# Redesigning an antibody against a YgiT-type zinc finger protein

The target was a YgiT-type zinc finger domain-containing protein from unclassified Candidatus Altiarchaeales.

Target sequence, possibly a single domain: MKEKEKCQFCGGILDHKKTNVDLRVNNEFIIFEDVPAKVCGQCGEKYFSAEVYTIIEERVKKKEDVKKVINVPVMCFPVSV

Starting antibody Fv, with each chain numbered sequentially: VH: EVQLVESGGGLVQPGGSLRLSCAASGFSLFLHQMHWVRQAPGKGLEWVAYILLSKGSISYADSVKGRFTISADTSKNTAYLQMNSLRAEDTAVYYCARLLFLDGKLEVYWGQGTLVTVSS VL: DIQMTQSPSSLSASVGDRVTITCRASQSIGYALAWYQQKPGKAPKLLIYSADTLDSGVPSRFSGSRSGTDFTLTISSLQPEDFATYYCQQWDRYTGRWTFGQGTKVEIK

Predicted complex (target, then binder):
Amino acid sequence: MKEKEKCQFCGGILDHKKTNVDLRVNNEFIIFEDVPAKVCGQCGEKYFSAEVYTIIEERVKKKEDVKKVINVPVMCFPVSV
Amino acid sequence: EVQLVESGGGLVQPGGSLRLSCAASGFSLFLHQMHWVRQAPGKGLEWVAYILLSKGSISYADSVKGRFTISADTSKNTAYLQMNSLRAEDTAVYYCARLLFLDGKLEVYWGQGTLVTVSS
Amino acid sequence: DIQMTQSPSSLSASVGDRVTITCRASQSIGYALAWYQQKPGKAPKLLIYSADTLDSGVPSRFSGSRSGTDFTLTISSLQPEDFATYYCQQWDRYTGRWTFGQGTKVEIK
């Protein structure tokens, strides 16, 4: 019998997936693609390993291995709505 | 090793201001939530605020909203709690705390606390 | 706004007793509940997380359980070092807010 990890919020089953991680860094928007995560199939909560967090911290600090740069529009919201 | 060290507590008169600091080591404040929790003498724990810089997220308890401001400086790896318009009911030991699930385990760290006394 | 109602507020017990402390959430919080032990002058110490998972290094006499919105901390055989105040805590995944129960003081009978 296989023991399955459960989501600490909803008790749902965690699936091993790759997901994007979006960060805001001093007026920059940084996207990590294909980040290994455990994701709850019921509520969508994402869990990352200590190793993953360490890699993210180091890459953001050193600006290493930039895959590509994209333009992101920043839109104004109407004043009167 | 993860450590949180609060500082900046002291005696202040009602209506005064005080800034608390929480110096973090062993992890980056940028990627992880940092919380302030307070405990009045002889009373229970009360959540105050949190910050998560990498998502631009900040939230406050209703009891302090408008009077307290949480912020952080990644270059110093330090979070701050600016407390304005202090009242007697703000008297408490203030803790900074971090809660994070890593590798299927909950990691919880508390500082030792800093005492704020609001009294004439 | 999620409220946590913890009971009892205090209890007296002898070494060796079985102790039960409860928290009730005002709405569903799933498994997002932790139990802490706090001794005077110290920061809280984690005992149980995700309702029923024992933290590393915590003695096996501590256990947690969940039934709907009712959560229980049990100490199967109270030891001298267990006289302390206990708190439940929930965290709200949507808002990032935390809520604590009011605490249970466990005293020597």
């Amino acid at each position: 019998m296989k023991e399955k990890e459960k989501c600490q919020f909803c008790g749902g089953i965690l699936d091993h997936k790759k997901t994007n991680v979006d960060l805001r860094v001093n007026n920059e928007f940084i996207i990590f693609e294909d980040v290994p995560a455990k994701v709850c199939g019921q509520c969508g909560e994402k869990y990352f390993s200590a190793e993953v967090y360490t890699i993210i911290e180091e890459r953001v600090k050193k600006k290493e291995d930039v895959k590509k740069v994209i333009n992101v529009p920043v839109m104004c919201f109407p004043v009167s709505v | 090793e993860v450590q949180l060290v609060e500082s900046g507590g002291g005696l202040v008169q009602p209506g005064g201001s005080l800034r608390l600091s929480c110096a973090a080591s062993g992890f980056s404040l940028f990627l992880h939530q940092m919380h302030w929790v307070r405990q009045a003498p002889g009373k229970g724990l009360e959540w105050v605020a949190y910050i998560l810089l990498s998502k631009g997220s900040i939230s406050y308890a209703d009891s302090v909203k408008g009077r307290f401001t949480i912020s952080a400086d990644t270059s110093k790896n330090t979070a701050y709690l600016q407390m304005n318009s202090l009242r007697a009911e703000d008297t408490a030991v203030y803790y900074c705390a971090r809660l994070l699930f890593l590798d299927g385990k909950l990691e919880v760290y508390w500082g030792q606390g800093t005492l704020v006394t609001v009294s004439s | 706004d999620i409220q946590m109602t913890q009971s009892p507020s205090s209890l007296s017990a002898s070494v060796g007793d079985r102790v039960t402390i409860t928290c009730r959430a005002s709405q569903s919080i799933g498994y997002a509940l932790a139990w802490y032990q706090q001794k005077p002058g110290k920061a809280p110490k984690l005992l149980i997380y995700s309702a029923d998972t024992l933290d590393s290094g915590v003695p096996s006499r501590f256990s947690g359980s969940r039934s709907g919105t009712d959560f229980t901390l049990t100490i199967s055989s109270l030891q001298p070092e267990d006289f302390a105040t206990y708190y439940c805590q929930q965290w709200d995944r949507y808002t990032g807010r935390w809520t604590f129960g009011q605490g249970t003081k466990v005293e020597i009978k």

All structures and binding effects described here were computed, not measured.

1. The light-chain swap Ser50Asn was predicted to weaken binding. In CDR-L2, the serine only grazed the target's Gln8, whereas the larger asparagine rested against it. That closer contact does not explain the loss, and the starting design remained the incumbent.

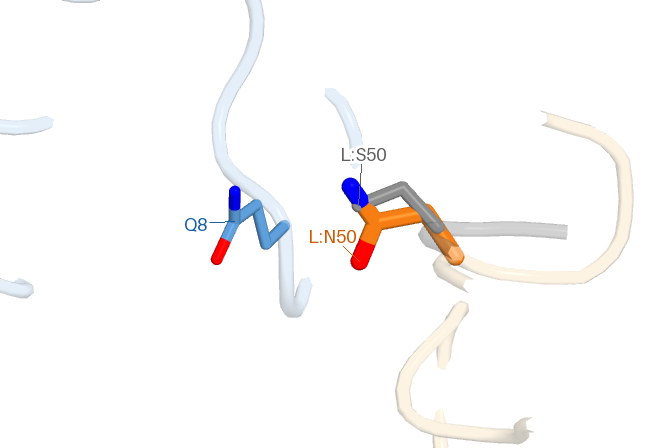
Light-chain Ser50Asn beside target Gln8, with the old side chain in gray, the new one in orange and the target in blue. In every panel, a dashed line is a polar contact in that particular model; the text counts only contacts that most of the models share.

2. Light-chain Arg93Asp brought a large predicted loss. This CDR-L3 arginine lay against the target's Phe9 and Cys43 and formed a salt bridge with its Glu45. The variant could not be placed reliably on the target, but aspartate would plausibly trade that attraction for repulsion while giving up the arginine's reach.

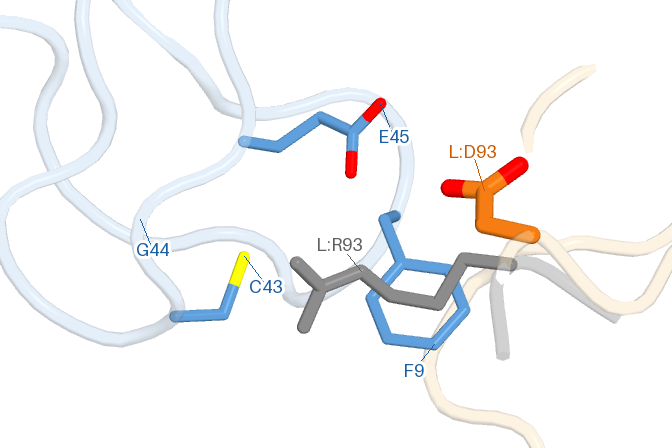
Light-chain Arg93Asp with target Phe9, Cys43, Gly44 and Glu45.

3. The calculation disfavored heavy-chain Ser54Lys. The serine, in CDR-H2, made a backbone-to-backbone hydrogen bond with Arg24 on a target strand. Lysine has the same backbone atoms, so its long side chain may have disturbed that close approach, although the modelled complex was too uncertain to tell.

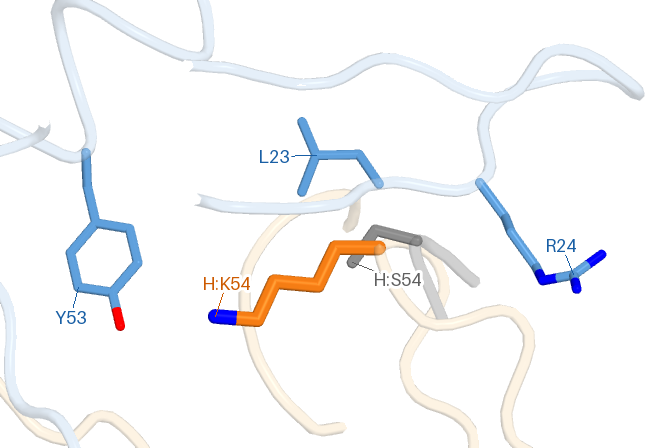
Heavy-chain Ser54Lys with target Leu23, Arg24 and Tyr53.

4. Light-chain Ser50Arg left predicted binding about the same. Arginine reached both Lys6 and Gln8 of the target. Elsewhere, heavy-chain Phe101 picked up target Phe9, and light-chain Tyr49 met target Gln8. A long side chain evidently could fit here, but the added contacts brought no clear advantage and the incumbent stayed.

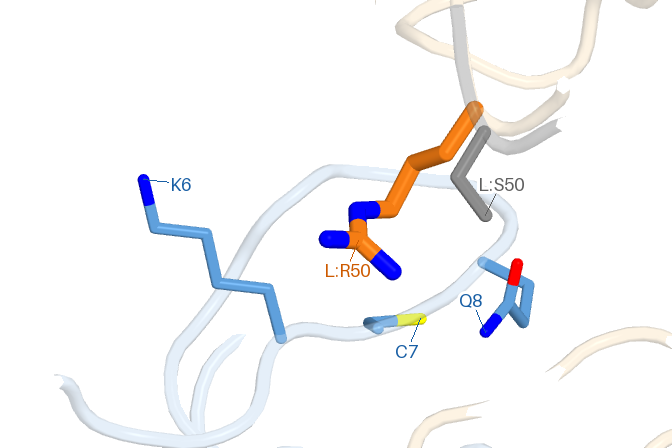
Light-chain Ser50Arg with target Lys6, Cys7 and Gln8.

5. Light-chain Arg93Phe was expected to hurt badly. An aromatic ring might seem a good neighbor for the target's Phe9, but it cannot replace the salt bridge to target Glu45, and no dependable binding arrangement emerged. With both an acidic and a hydrophobic replacement faring poorly, arginine's combination of length and positive charge looked important.

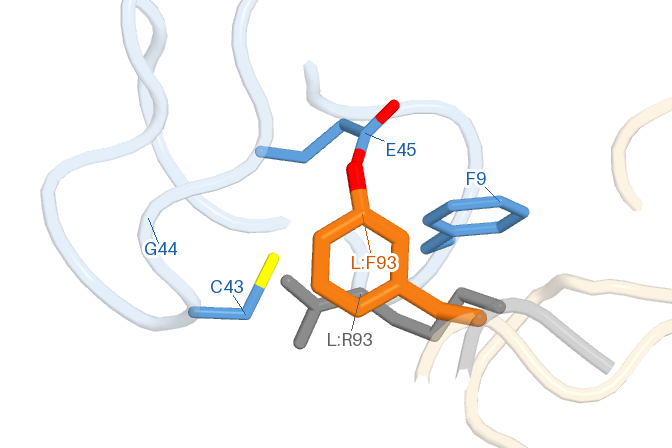
Light-chain Arg93Phe with target Phe9, Cys43, Gly44 and Glu45.

6. Light-chain Ile29Val was essentially neutral in the calculation. Both side chains made only glancing contact with the target's Phe9 from CDR-L1. Trimming a carbon from so peripheral a residue probably changed little at the interface, and isoleucine was kept.

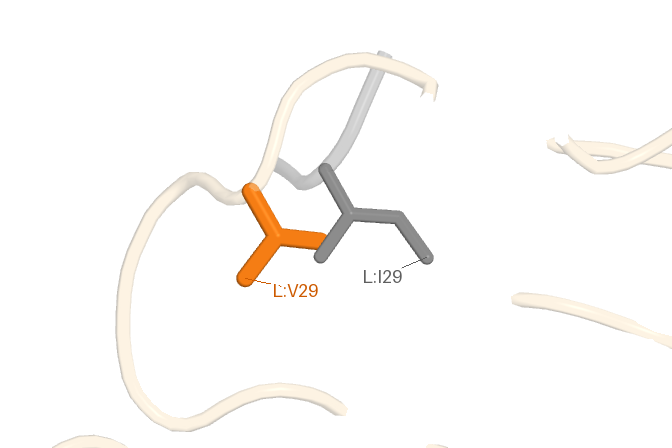
Light-chain Ile29Val, with no target residue near enough to be drawn.

7. Light-chain Ala32Asp was predicted to weaken binding sharply. This CDR-L1 alanine sat against the target's Phe9 and shared a backbone hydrogen bond with its Gln8. The variant's position on the target was uncertain, but a likely problem was forcing a larger, charged group against a nonpolar ring, where it would lose contact with water.

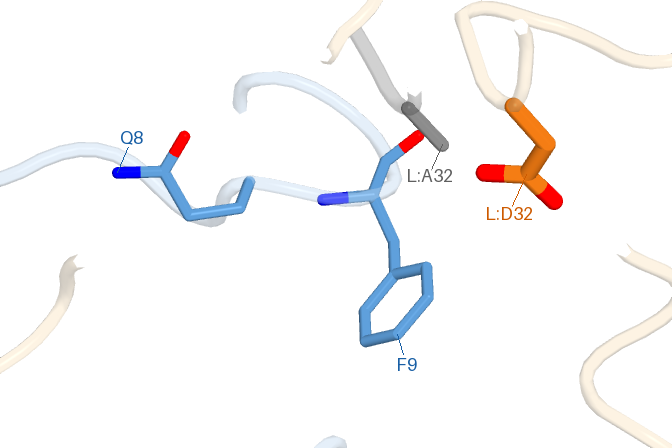
Light-chain Ala32Asp with target Gln8 and Phe9.

8. Light-chain Tyr94Phe produced no appreciable predicted change. Neither ring kept a consistent contact with the target, so the hydroxyl removed from CDR-L3 apparently had little role in the interface. The swap was not carried forward.

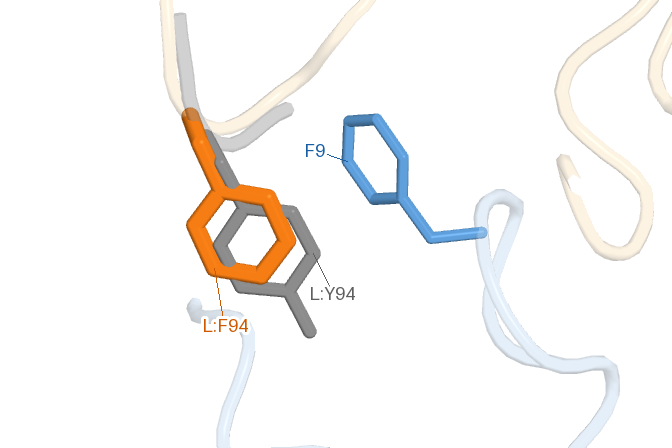
Light-chain Tyr94Phe with target Phe9.

9. Heavy-chain Phe30Asn came out roughly level with the incumbent in the calculation. The CDR-H1 phenylalanine covered a hydrophobic patch formed by the target's Leu23, Val25 and Val60, while asparagine merely brushed Val25. Meanwhile, heavy-chain Ser54 settled against target Leu23, and heavy-chain Thr74 gained a hydrogen bond to target Asn26. These contacts may have offset the missing ring, but phenylalanine stayed.

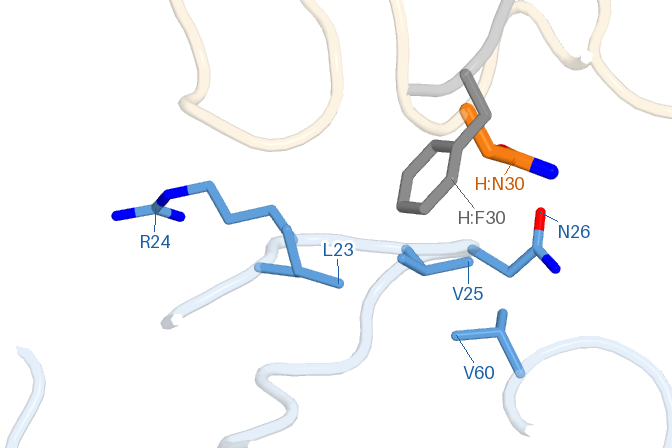
Heavy-chain Phe30Asn with target Leu23, Arg24, Val25, Asn26 and Val60.

10. Light-chain Tyr31Arg was expected neither to help nor to hurt much. The CDR-L1 tyrosine lay along the target's Gln8, Cys10 and Gly11, whereas arginine leaned on its Phe9. Both kept a backbone-to-backbone hydrogen bond with Phe9, which may explain the tolerance. Light-chain Ser50 also gained hydrogen bonds to target Gln8, including its backbone. The incumbent was unchanged.

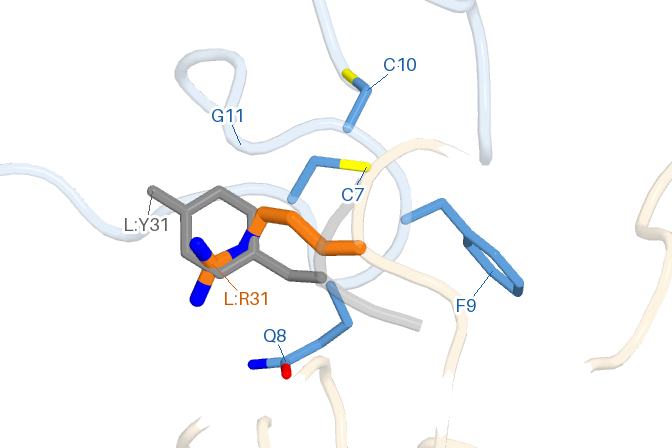
Light-chain Tyr31Arg with target Cys7, Gln8, Phe9, Cys10 and Gly11.

11. Light-chain Ser50His was strongly disfavored by the calculation. Serine's slight contact with the target's Gln8 gave way to a complex that could not be modelled with confidence. Size alone was an unlikely cause, since arginine had been tolerated. Perhaps histidine and asparagine, both bulky near the backbone, fitted less easily than a slender, flexible chain.

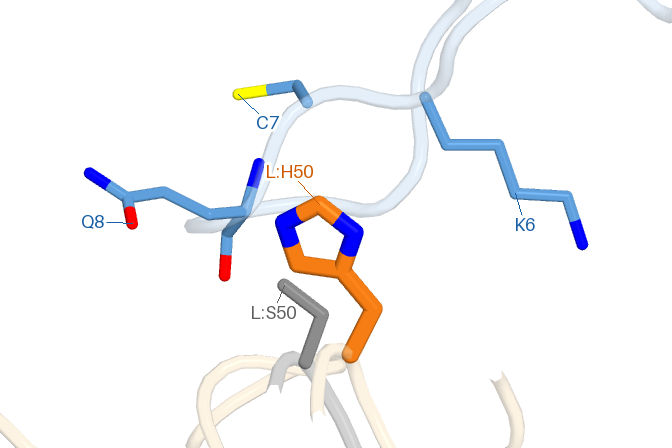
Light-chain Ser50His with target Lys6, Cys7 and Gln8.

12. For heavy-chain Ser54Glu, the result was a predicted loss. Glutamate might have complemented the target's Arg24, but serine's bond to that residue ran through the backbone, and the variant had no well-defined placement. As lysine had also fared worse, the difficulty was probably a long, charged side chain of either sign beside this strand.

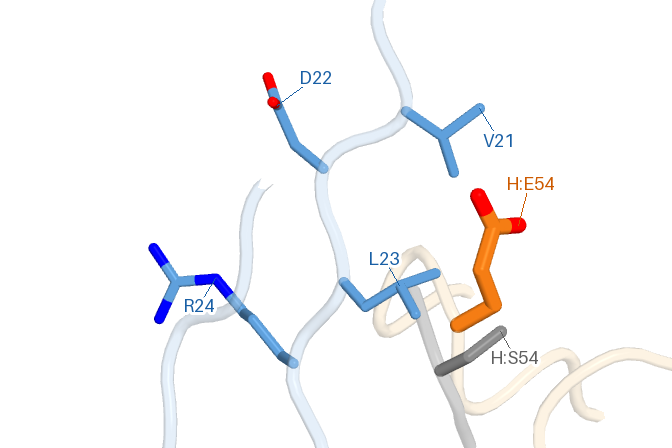
Heavy-chain Ser54Glu with target Val21, Asp22, Leu23 and Arg24.

13. Heavy-chain Gly104Leu was predicted to strengthen binding. The CDR-H3 glycine hardly reached the target's Glu5, but leucine nestled among its Glu5, Leu14, Lys38 and Tyr47. Heavy-chain Asp103 also gained a backbone-to-backbone hydrogen bond with target Phe48, and light-chain Ser50 a hydrogen bond to target Gln8. Leucine probably filled vacant space lined by nonpolar atoms, including the carbon stems of the charged residues, and may have steadied the loop. This variant became the incumbent.

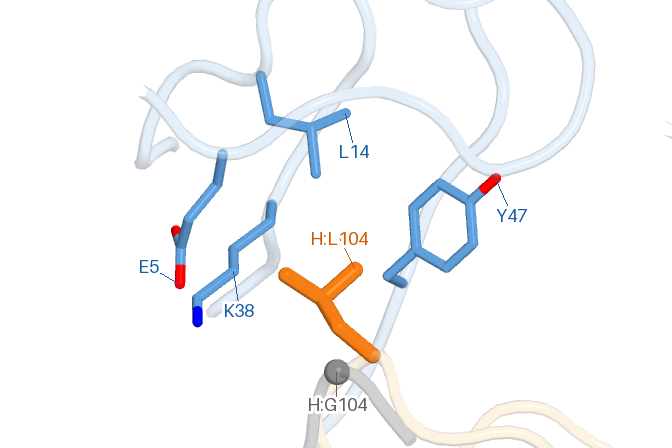
Heavy-chain Gly104Leu with target Glu5, Leu14, Lys38 and Tyr47.

14. Light-chain Ser50Asn, now made alongside heavy-chain Leu104, was expected to hurt. Serine and asparagine each touched the target's Gln8 and hydrogen-bonded to it, and the variant added a bond from the heavy-chain Leu104 backbone to the same residue. The contacts offered no explanation, but the result matched the earlier asparagine variant, and serine was retained.

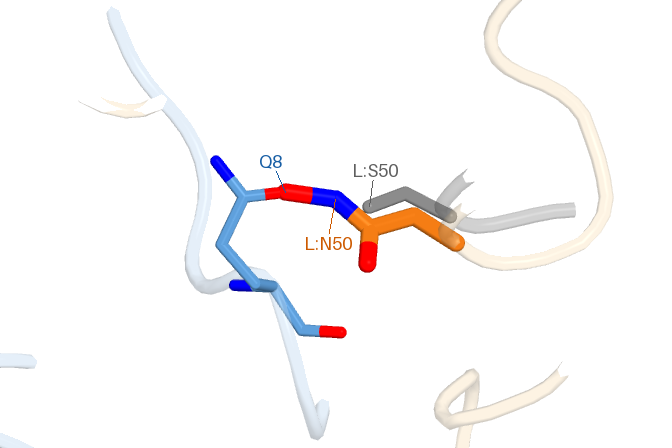
Light-chain Ser50Asn with target Gln8.

15. Heavy-chain Phe101Trp gave a predicted gain. The larger CDR-H3 ring kept phenylalanine's contacts with the target's Gln8 and Tyr47 and extended to its Phe9, while the residue also made a hydrogen bond involving backbone with target Tyr53. Heavy-chain Asp103 formed a salt bridge with target Lys38, and heavy-chain Leu104 reached target Gln8. CDR-H1 loosened, as heavy-chain Ser28, Leu31 and His32 lost touch with target Glu57, Leu23 and Tyr53, respectively. A fuller fit around CDR-H3 apparently outweighed those losses, and this variant became the incumbent.

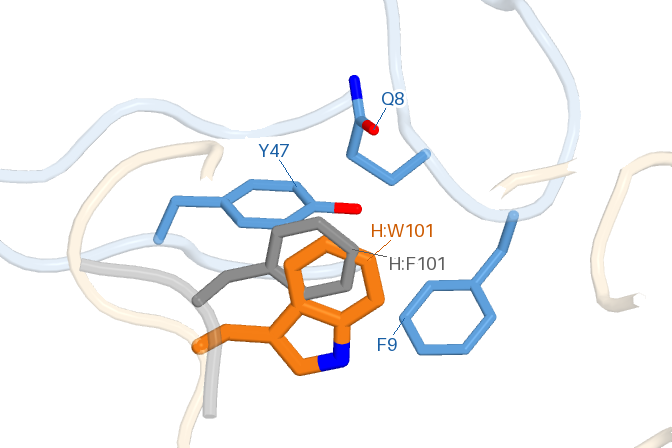
Heavy-chain Phe101Trp with target Gln8, Phe9 and Tyr47.

16. Heavy-chain His32Tyr made little difference to predicted binding. The CDR-H1 histidine no longer had a lasting target contact, and tyrosine only skimmed Glu57 on the target's helix. Heavy-chain Thr74 gained a hydrogen bond to target Asn26, while heavy-chain Leu31 lost contact with target Tyr53. The exchange seemed roughly even, and histidine stayed.

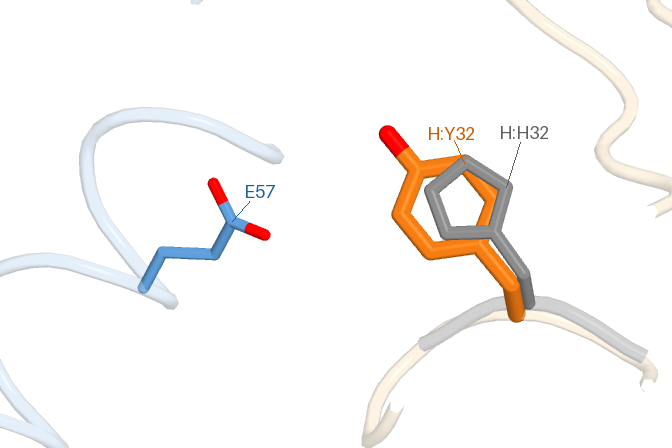
Heavy-chain His32Tyr with target Glu57.

The best design overall carried heavy-chain Gly104Leu and Phe101Trp. Together they amounted to a large predicted gain over the start, although confidence in the modelled interface was only moderate.

Final design: VH: EVQLVESGGGLVQPGGSLRLSCAASGFSLFLHQMHWVRQAPGKGLEWVAYILLSKGSISYADSVKGRFTISADTSKNTAYLQMNSLRAEDTAVYYCARLLWLDLKLEVYWGQGTLVTVSS VL: DIQMTQSPSSLSASVGDRVTITCRASQSIGYALAWYQQKPGKAPKLLIYSADTLDSGVPSRFSGSRSGTDFTLTISSLQPEDFATYYCQQWDRYTGRWTFGQGTKVEIK

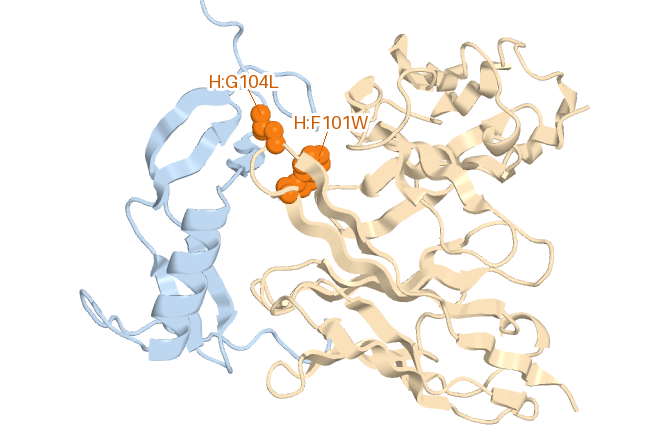
The final complex, with the target in pale blue, the binder in pale orange and the side chains that differ from the start as orange spheres.

The predictions favor a binder that fills the target surface around Gln8, Phe9, Leu14 and Tyr47 with large nonpolar side chains from CDR-H3, here heavy-chain Trp101 and Leu104. Between them, heavy-chain Asp103 supplies a negative charge for target Lys38 and a backbone bond to target Phe48. Heavy-chain Leu31, Leu100 and Leu102 add hydrophobic cover around Tyr53 on the target's helix.

Near target Phe9 and Glu45, the calculation prefers a long, positive side chain, light-chain Arg93, and strongly disfavors aspartate or phenylalanine in its place. Small residues appear to suit the close approaches: light-chain Ala32 rather than aspartate near the target's Gln8 and Phe9, and heavy-chain Ser54 rather than lysine or glutamate at the backbone of target Arg24. Facing target Gln8, light-chain position 50 is predicted to accept serine or arginine, while asparagine and especially histidine are best avoided.

Light-chain positions 29, 31 and 94 and heavy-chain positions 30 and 32 each tolerated the swap tried, without a predicted benefit. Extra contacts alone were a poor guide. The predicted gains came from enlarging CDR-H3 side chains to cover more of the target while preserving the light-chain salt bridge and the backbone hydrogen bonds to target Phe9 and Arg24.